# Designing a nanobody against UPF0235 protein HKL88_03175

The target is UPF0235 protein HKL88_03175 from Bacteroidia bacterium: MLVIFVKVKPGASHNELHVESPNMLSVKIKAKPVDGQANRYLVDYLAEKLNISRSKITIQKGASSRMKRIALGMVQSEWDEILKKISA

The starting nanobody, numbered sequentially along the chain: QVQLQESGGGLVQAGGSLRLSCKASGITIGSYTMTWYRQAPGKERELVALIDTKDDTETVDSVKGRFTISRDNVQNTVYLEMNNLKPEDTAVYYCNADPDYSTPDYWGQGTQVTVSS

Predicted starting complex, target first:
């Protein structure tokens, strides 16, 4: 329903999330950039950090690139509230 | 020093076309994800389109099929081809270079696009 973009740095020393704009996040994850491990790890990290179910997070495009197009199963007002919380 | 310079903005009638340019110096644009953002009066800045280091492109749904991002590595310039322009496309358009997460982004000063009905 709602689409955001996430720029990912895999293989980092720690997990980190930064809001670049209301529709773009920058994320570091510890998972290596091979196979599907990085994408699964990213979804798990986003679910935890955004406090939402993994089922609400779908990687639509960019499975093999650092810039991911991600669908969130929510409406704009829910996303706006999440942005307030993680930007604080 | 890194510098991004946007140009090509202006006033255009609805349905018209513009091509924005972002000329870079101090970096090689082929090594960066290059992004166009826009900011309309009273609104938050939003992503419009990007081109990554593998030349894969993404556009947001509101402009998909109308806007195309491209780059010319010889001229060190990124373009945003805007077709079938609508009044809601009125905004200041910014060029951005997305380096590694540990390095701050580089931003241009912006170019105004105004679409009249």
């Amino acid at each position: 329903m709602l689409v955001i973009f996430v720029k990912v740095k895999p293989g980092a020393s720690h997990n980190e999330l930064h809001v670049e704009s209301p529709n773009m996040l920058s994320v570091k994850i510890k998972a290596k950039p091979v196979d599907g491990q990085a994408n699964r790890y990213l979804v798990d990290y986003l679910a935890e950090k955004l406090n939402i179910s993994r089922s609400k997070i779908t990687i639509q495009k960019g499975a093999s690139s650092r810039m991911k197009r991600i669908a969130l199963g929510m409406v704009q007002s829910e996303w706006d509230e999440i942005l307030k919380k993680i930007s604080a | 020093q890194v510098q991004l310079q946007e140009s090509g903005g202006g006033l255009v009638q609805a349905g018209g076309s513009l091509r924005l340019s972002c000329k870079a110096s101090g970096i090689t644009i082929g090594s960066y994800t290059m992004t166009w953002y826009r900011q309309a009066p009273g609104k938050e800045r939003e992503l419009v389109a990007l081109i990554d280091t593998k030349d894969d492109t993404e556009t947001v749904d509101s402009v998909k099929g109308r806007f195309t991002i491209s780059r010319d590595n010889v001229q060190n310039t990124v373009y945003l081809e805007m077709n079938n322009l609508k009044p809601e496309d009125t905004a200041v358009y910014y060029c951005n270079a997305d380096p590694d997460y540990s390095t701050p982004d580089y931003w241009g000063q912006g170019t105004q696009v105004t679409v009249s009905s």

Every structure and outcome here is a computed prediction, with no binding measurement behind it.

## 1. Glu58Arg

Glu58, in the binder's CDR2, rests against the target's Phe5. Would Glu58Arg make the binder better? Probably not; its predicted binding is worse.

The complex has no reliable modelled arrangement, so the new contacts are unknown. A positive side chain may be unwelcome so near the target's Lys61 and Arg69.

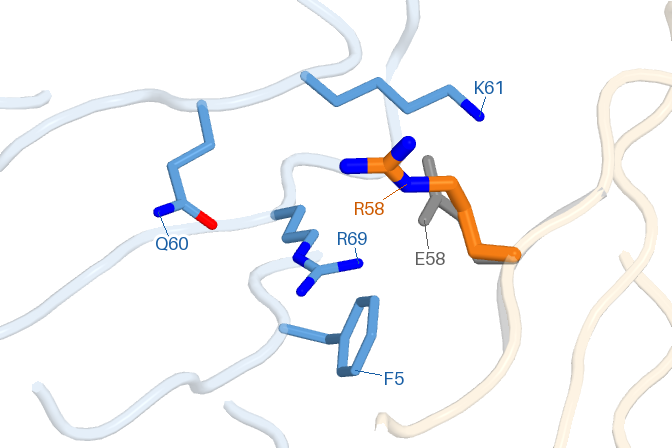
Glu58Arg overlaid on the parent's pose near Phe5, Lys61 and Arg69, with the old side chain gray, the new one orange and target residues blue. In every panel, a dashed line is a polar contact in that particular model; the text follows the consensus of the predictions, so the two can differ.

## 2. Asp100Glu + Tyr101Gln

In the binder's CDR3, Asp100 forms a salt bridge with the target's Lys9, while Tyr101 touches Lys9, Ser26 and Lys28. What does Asp100Glu + Tyr101Gln do to predicted affinity? Nothing meaningful.

The binder shifts, and both residues turn to the target's Arg66: Glu100 leans on it and Gln101 makes a backbone hydrogen bond. The binder's Leu47 loses its backbone hydrogen bond to the target's Asn23. Gains and losses seem to cancel, and the parent sequence stays.

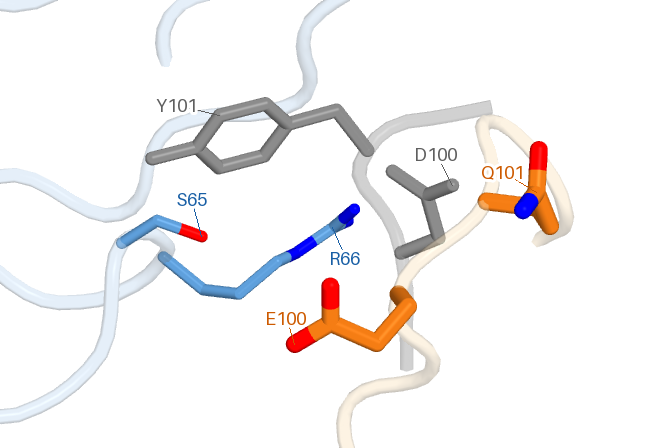
Asp100Glu + Tyr101Gln near the target's Ser65 and Arg66, with the parent overlaid on the new pose.

## 3. Tyr101Trp

Tyr101Trp enlarges the ring that meets the target's Lys9, Ser26 and Lys28. What verdict does it earn? Neutral; predicted binding is flat.

Trp101 lies against the target's Val8 and Lys9, and the binder's Glu58 gains contact with the target's Arg69. The bigger ring apparently just trades neighbours, and it is not kept.

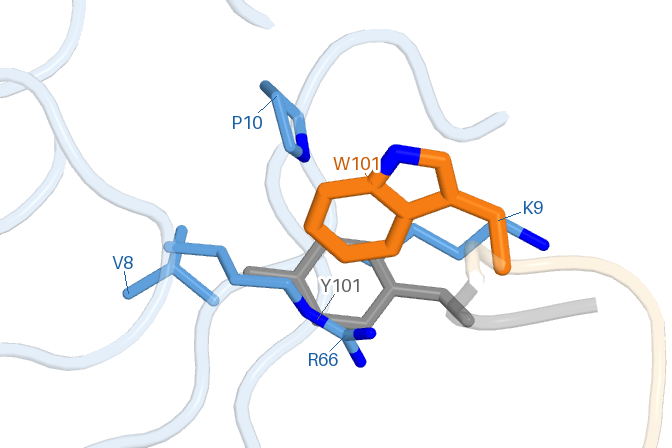
Tyr101Trp beside the target's Val8, Lys9 and Pro10, with the parent overlaid on the new pose.

## 4. Lys54Arg + Asp98Gln

The binder's Lys54, in CDR2, has no lasting partner, while Asp98, in CDR3, touches the target's Lys7. Should Lys54Arg + Asp98Gln bind worse than the parent sequence? No, the prediction is about the same.

Arg54 hydrogen bonds to the target's Ser64, Gln98 stays against Lys7, and Glu58 again reaches Arg69. An exposed hydrogen bond competes with water, which may limit its value. Neither mutation is kept.

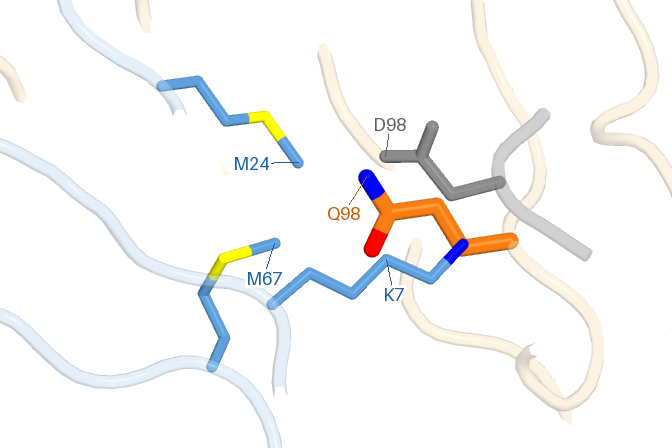
Asp98Gln with the target's Lys7, Met24 and Met67.

## 5. Thr59Ser + Tyr101Gln

The binder's Thr59, in CDR2, grazes the target's Phe5 and Arg69, and Tyr101 meets Lys9, Ser26 and Lys28. How does Thr59Ser + Tyr101Gln rate for predicted binding? Neutral, most likely.

The pose moves, but Ser59 remains marginal and Gln101 still reaches both lysines. The binder's Asp98 gains a salt bridge with Lys9. The ring at 101 looks dispensable, though the parent sequence stands.

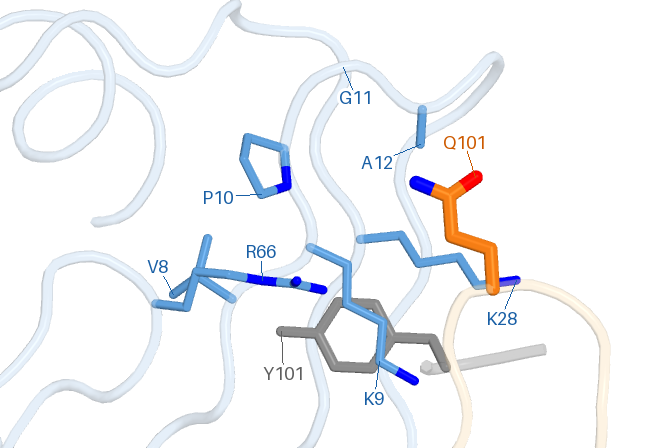
Tyr101Gln near the target's Lys9, Lys28 and Arg66.

## 6. Asp98Ser + Asp100Asn

The binder's Asp98 touches the target's Lys7, and Asp100 pairs with Lys9. Would removing both charges with Asp98Ser + Asp100Asn make the binder better? Probably not; predicted binding looks unchanged.

In a shifted pose, Ser98 only brushes the lysines, while Asn100 lies against the target's Arg66 with a backbone hydrogen bond. Lys9 loses the binder's Tyr101 but gains a backbone hydrogen bond with Thr103 and a salt bridge with Asp105. The loop seems able to compensate. The pair is set aside.

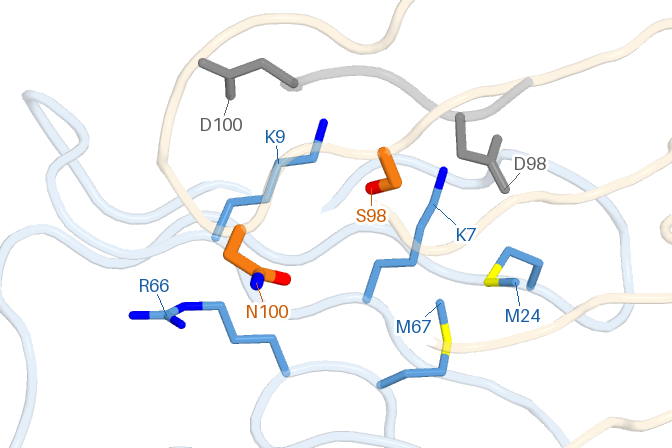
Asp98Ser + Asp100Asn near the target's Lys7, Lys9 and Arg66.

## 7. Asp100Trp

Asp100Trp puts a large ring in place of the acid that pairs with the target's Lys9. What does it do to affinity? In the prediction, affinity holds steady.

Trp100 settles against the target's Arg66. Aromatic rings suit arginine's flat, charged end, which may offset the missing salt bridge. The parent sequence keeps Asp100.

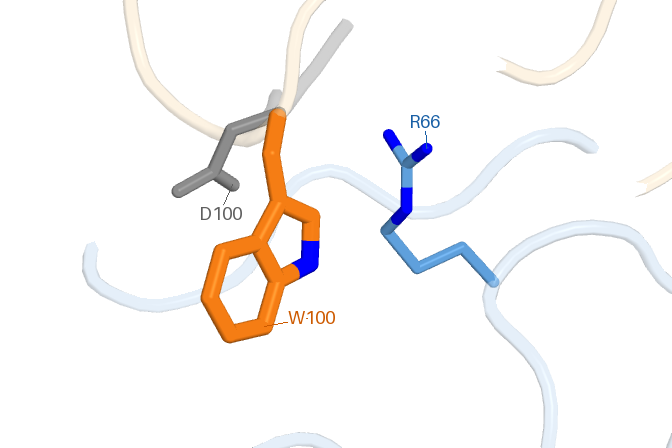
Asp100Trp beside the target's Arg66, with the parent overlaid on the new pose.

## 8. Gly30Ser + Pro99Thr

Neither the binder's Gly30, in CDR1, nor Pro99, in CDR3, touches the target consistently. What is the verdict on Gly30Ser + Pro99Thr? Neutral; modelled binding does not move.

Ser30 stays clear and Thr99 just skims the target's Lys7. Both are probably too peripheral to matter here, and neither is kept.

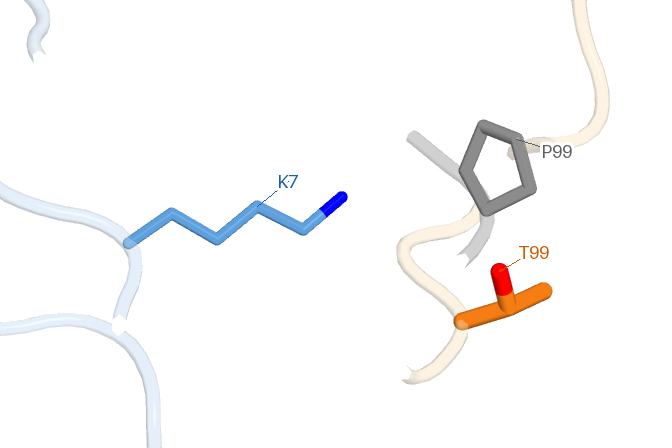
Pro99Thr near the target's Lys7.

## 9. Glu58Asp + Asp98Phe

The binder's Glu58 sits on the target's Phe5, and Asp98 on Lys7. Should Glu58Asp + Asp98Phe bind worse than the parent sequence? No, it is predicted to bind better.

Asp58 keeps Phe5 and forms a salt bridge with the target's Arg69. Phe98 spans Lys7 and Arg66, and the binder's Thr57 gains a backbone hydrogen bond to the target's Lys61. The shorter acid may place its charge better, while the ring may cover the greasy stems of the basic side chains. Their shares cannot be separated, and both enter the parent sequence.

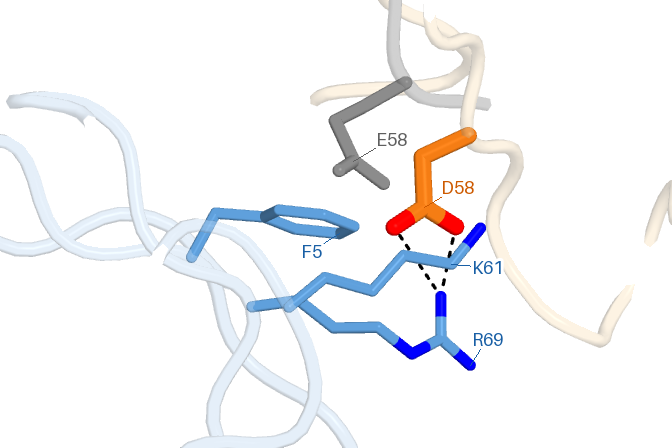
Glu58Asp with the target's Phe5, Lys61 and Arg69.

## 10. Asp58Gln + Tyr101Phe

The binder's Asp58 now engages the target's Phe5 and Arg69, while Tyr101 touches Lys9. How does Asp58Gln + Tyr101Phe rate? Most likely harmful, with a large predicted loss.

No dependable pose emerges. Losing the charge that pairs with Arg69 is a plausible cause, since position 101 has tolerated bigger changes, but neither mutation is tested alone. Both are dropped.

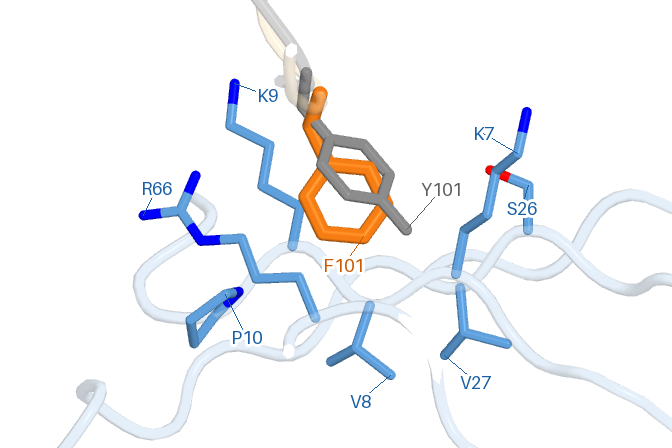
Tyr101Phe overlaid on the parent's pose near the target's Val8, Lys9 and Pro10.

## 11. Tyr101Asp + Pro104Gly

The binder's Tyr101 leans on the target's Lys9, and Pro104, also in CDR3, has no regular partner. Would Tyr101Asp + Pro104Gly improve the binder? Probably not; the prediction is essentially unchanged.

Asp101 makes a backbone hydrogen bond with the target's Arg66, and Gly104 stays out of contact. The binder's framework residue Asp61 loses its salt bridge with the target's Arg69, perhaps offsetting the new bond. The parent sequence stays.

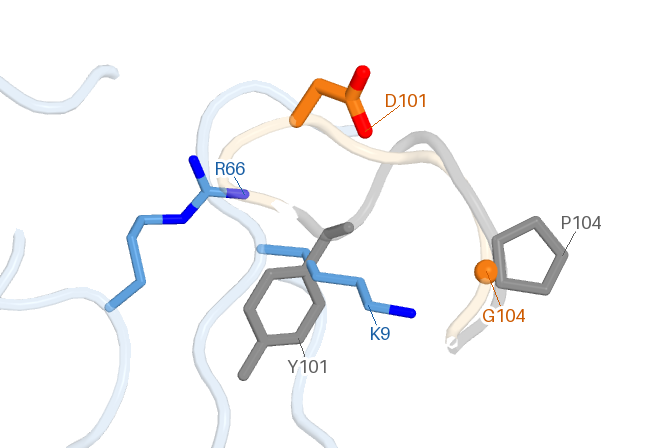
Tyr101Asp + Pro104Gly near the target's Lys9 and Arg66, with the parent overlaid on the new pose.

## 12. Tyr101Asp

Here Tyr101Asp alone replaces the ring that touches the target's Lys9. What happens to predicted affinity? It holds steady.

Asp101 only grazes the target's Arg66. With this design level too, Pro104Gly probably contributed little to the previous one. Tyr101 remains in the parent sequence.

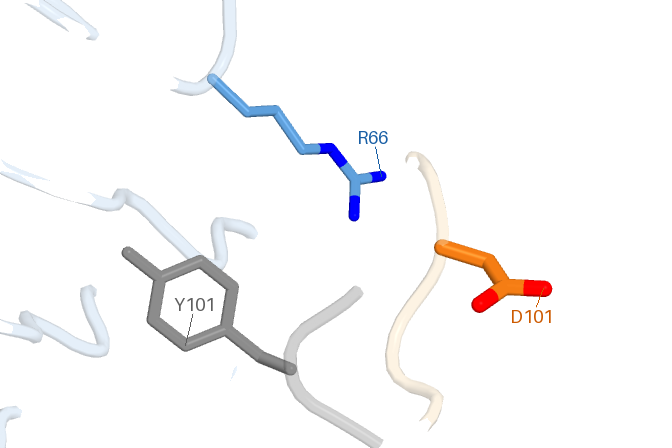
Tyr101Asp beside the target's Arg66, with the parent overlaid on the new pose.

## 13. Tyr101Gln

Tyr101Gln swaps the same ring, next to the target's Lys9, for an uncharged amide. What verdict does it get? Neutral; computed binding is flat.

Gln101 hardly reaches Lys9. The binder's Asp100 gains a salt bridge with the target's Arg66, while Asp61 loses its own with Arg69. This looks like an even trade, and it is not kept.

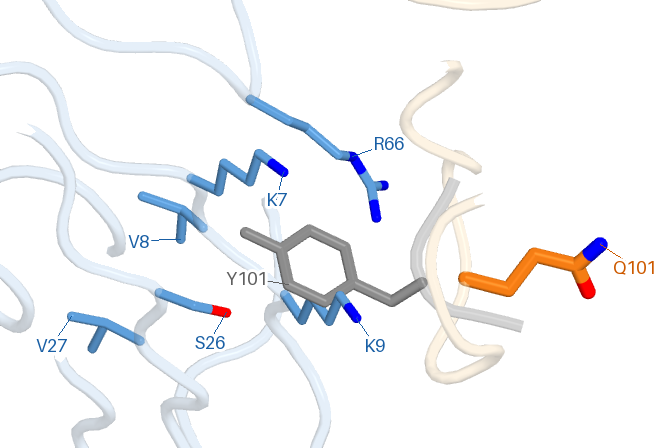
Tyr101Gln near the target's Lys7, Lys9 and Arg66.

## 14. Asp58Met + Tyr101Asp

The binder's Asp58 touches the target's Phe5 and pairs with Arg69, and Tyr101 meets Lys9. Should Asp58Met + Tyr101Asp bind worse than the parent sequence? Yes, it is predicted to.

Met58 lies against the target's Phe5, Lys61 and Arg69 but cannot form a salt bridge, and Asp101 merely brushes Lys9 and Arg66. Tyr101Asp alone is neutral in this parent, so the loss points to Met58. Hydrophobic contact seems a poor substitute for charge here, and the design is dropped.

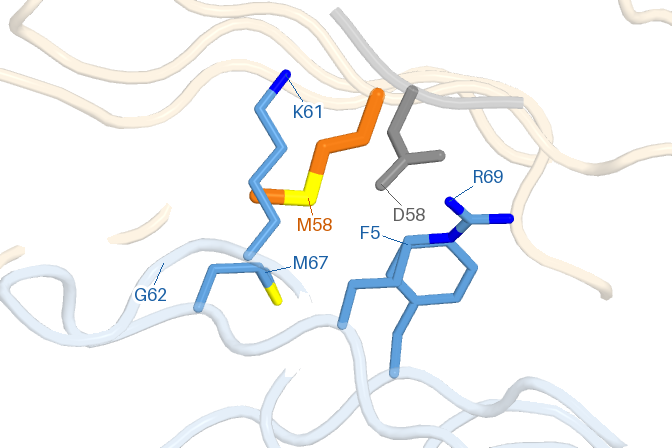
Asp58Met among the target's Phe5, Lys61 and Arg69.

## 15. Thr33Ile + Thr57Pro

The binder's Thr33, in CDR1, touches the target's Met67, and Thr57, in CDR2, has a backbone hydrogen bond with Lys61. How does Thr33Ile + Thr57Pro rate for predicted binding? Beneficial, most likely.

Ile33 contacts both Arg66 and Met67 on the target, and Pro57 preserves the bond to Lys61. Isoleucine may suit the methionine better than polar threonine does, and proline may stiffen the backbone beside Asp58. Either could account for the gain, and both join the parent sequence.

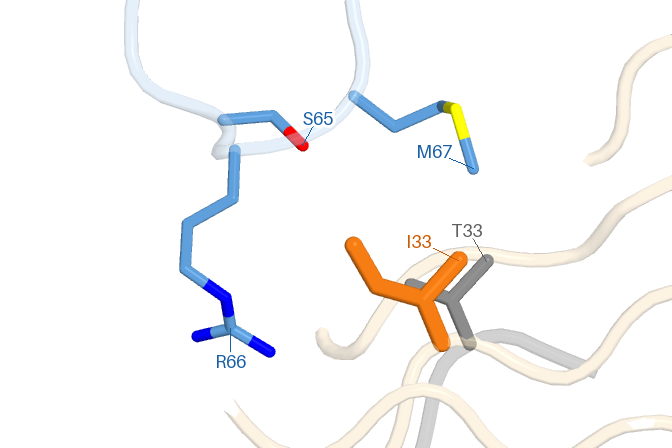
Thr33Ile with the target's Ser65, Arg66 and Met67.

## 16. Lys54Arg + Tyr101Arg

The binder's Lys54 now skims the target's Ser64, and Tyr101 rests on Lys9 and Pro10. Would Lys54Arg + Tyr101Arg make the binder better? Probably not; predicted binding is far worse.

Arg54 finds no stable partner and Arg101 scarcely meets Lys9. The binder's Tyr37 gains contact with the target's Met24, but Asp56 loses its salt bridge to Lys61, and Pro57 and Pro99 lose backbone hydrogen bonds to Lys61 and Arg66 respectively. Added positive charge at 101 may be repelled by this basic surface, though Arg54 cannot be excluded. Neither is kept.

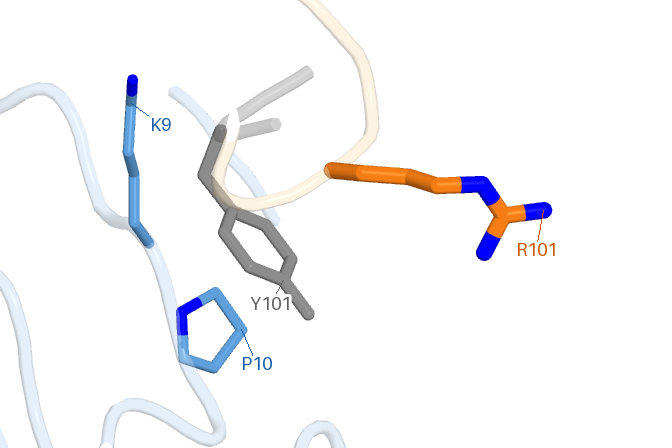
Tyr101Arg beside the target's Lys9 and Pro10.

## 17. Thr103Gly

The binder's Thr103, in CDR3, makes no consistent contact in this parent. What does Thr103Gly do to predicted affinity? Nothing meaningful.

Gly103 also stays clear. The binder's Tyr37 gains a hydrogen bond to the target's Glu20, while Tyr101 lets go of Lys9. The threonine side chain seems to matter little, and the parent sequence stays.

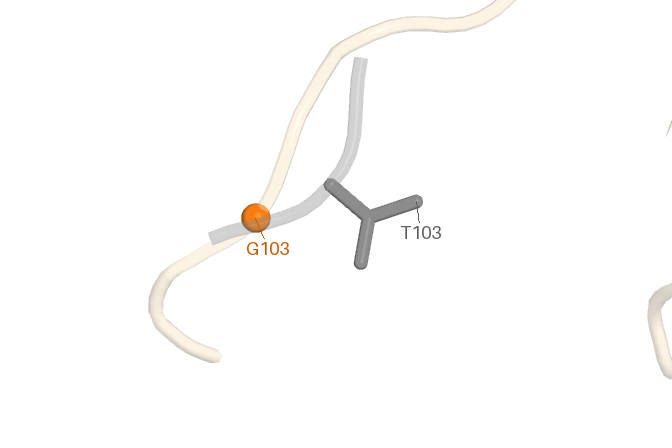
Thr103Gly, with no target residue close enough to be drawn.

## 18. Tyr101Asp

Tyr101Asp returns, now in a parent carrying Ile33 and Pro57, where Tyr101 rests on the target's Lys9 and Pro10. What is the verdict? Favourable; predicted binding goes up, and the mutation is kept.

Asp101 only brushes Lys9, so direct contacts do not explain the gain. General attraction to the basic surface may help, but the same mutation is neutral in design 12, so any benefit appears to depend on the rest of the binder.

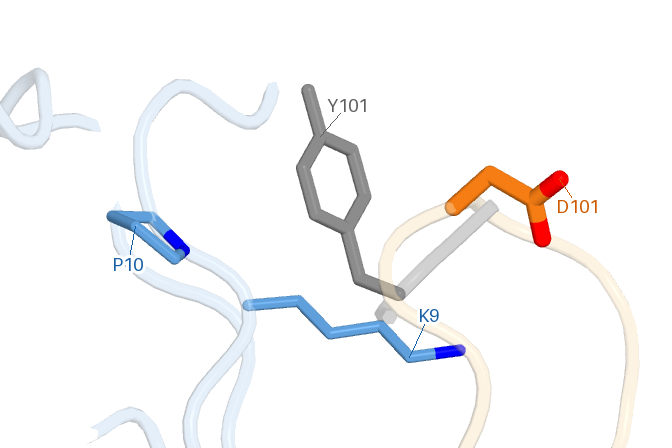
Tyr101Asp near the target's Lys9 and Pro10.

## What this target wants

The best design is design 18, carrying Thr33Ile + Thr57Pro + Glu58Asp + Asp98Phe + Tyr101Asp: QVQLQESGGGLVQAGGSLRLSCKASGITIGSYIMTWYRQAPGKERELVALIDTKDDPDTVDSVKGRFTISRDNVQNTVYLEMNNLKPEDTAVYYCNAFPDDSTPDYWGQGTQVTVSS

It is predicted to bind far better than the starting nanobody, with moderate confidence in the modelled interface.

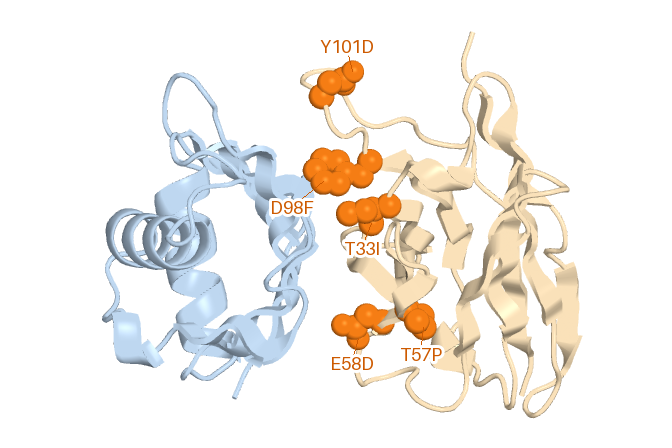
The final complex, with the target pale blue, the binder pale orange and the side chains that differ from the start as orange spheres.

The predictions favour acids in and around CDR2. The binder's Asp58 and Asp61 pair with the target's Arg69, and Asp56 pairs with Lys61, which also hydrogen bonds with the backbone at Pro57. Position 58 looks the most demanding, as every design with arginine, glutamine or methionine there fares worse.

They also favour hydrophobic side chains alongside those charges. The binder's Leu47 and Leu50 cover the target's Phe5, Met24 and Met67 between them, Ile33 meets Arg66 and Met67, and Phe98 lies against Lys7, Lys9 and Arg66. Ile33, Pro57, Asp58 and Phe98 all arrive in paired mutations, so their individual worth is uncertain.

The rest of CDR3 appears more forgiving. It makes backbone hydrogen bonds from Pro99 to the target's Arg66 and from Thr103 to Lys9, plus a salt bridge from Asp105 to Lys7. Positions 100 and 101 accept varied side chains, with aspartate preferred at 101 once Ile33 and Pro57 are present. The predictions argue against giving up the acid at 58, adding positive charge there or probably at 101, and counting on extra bulk at 100 or 101 to help.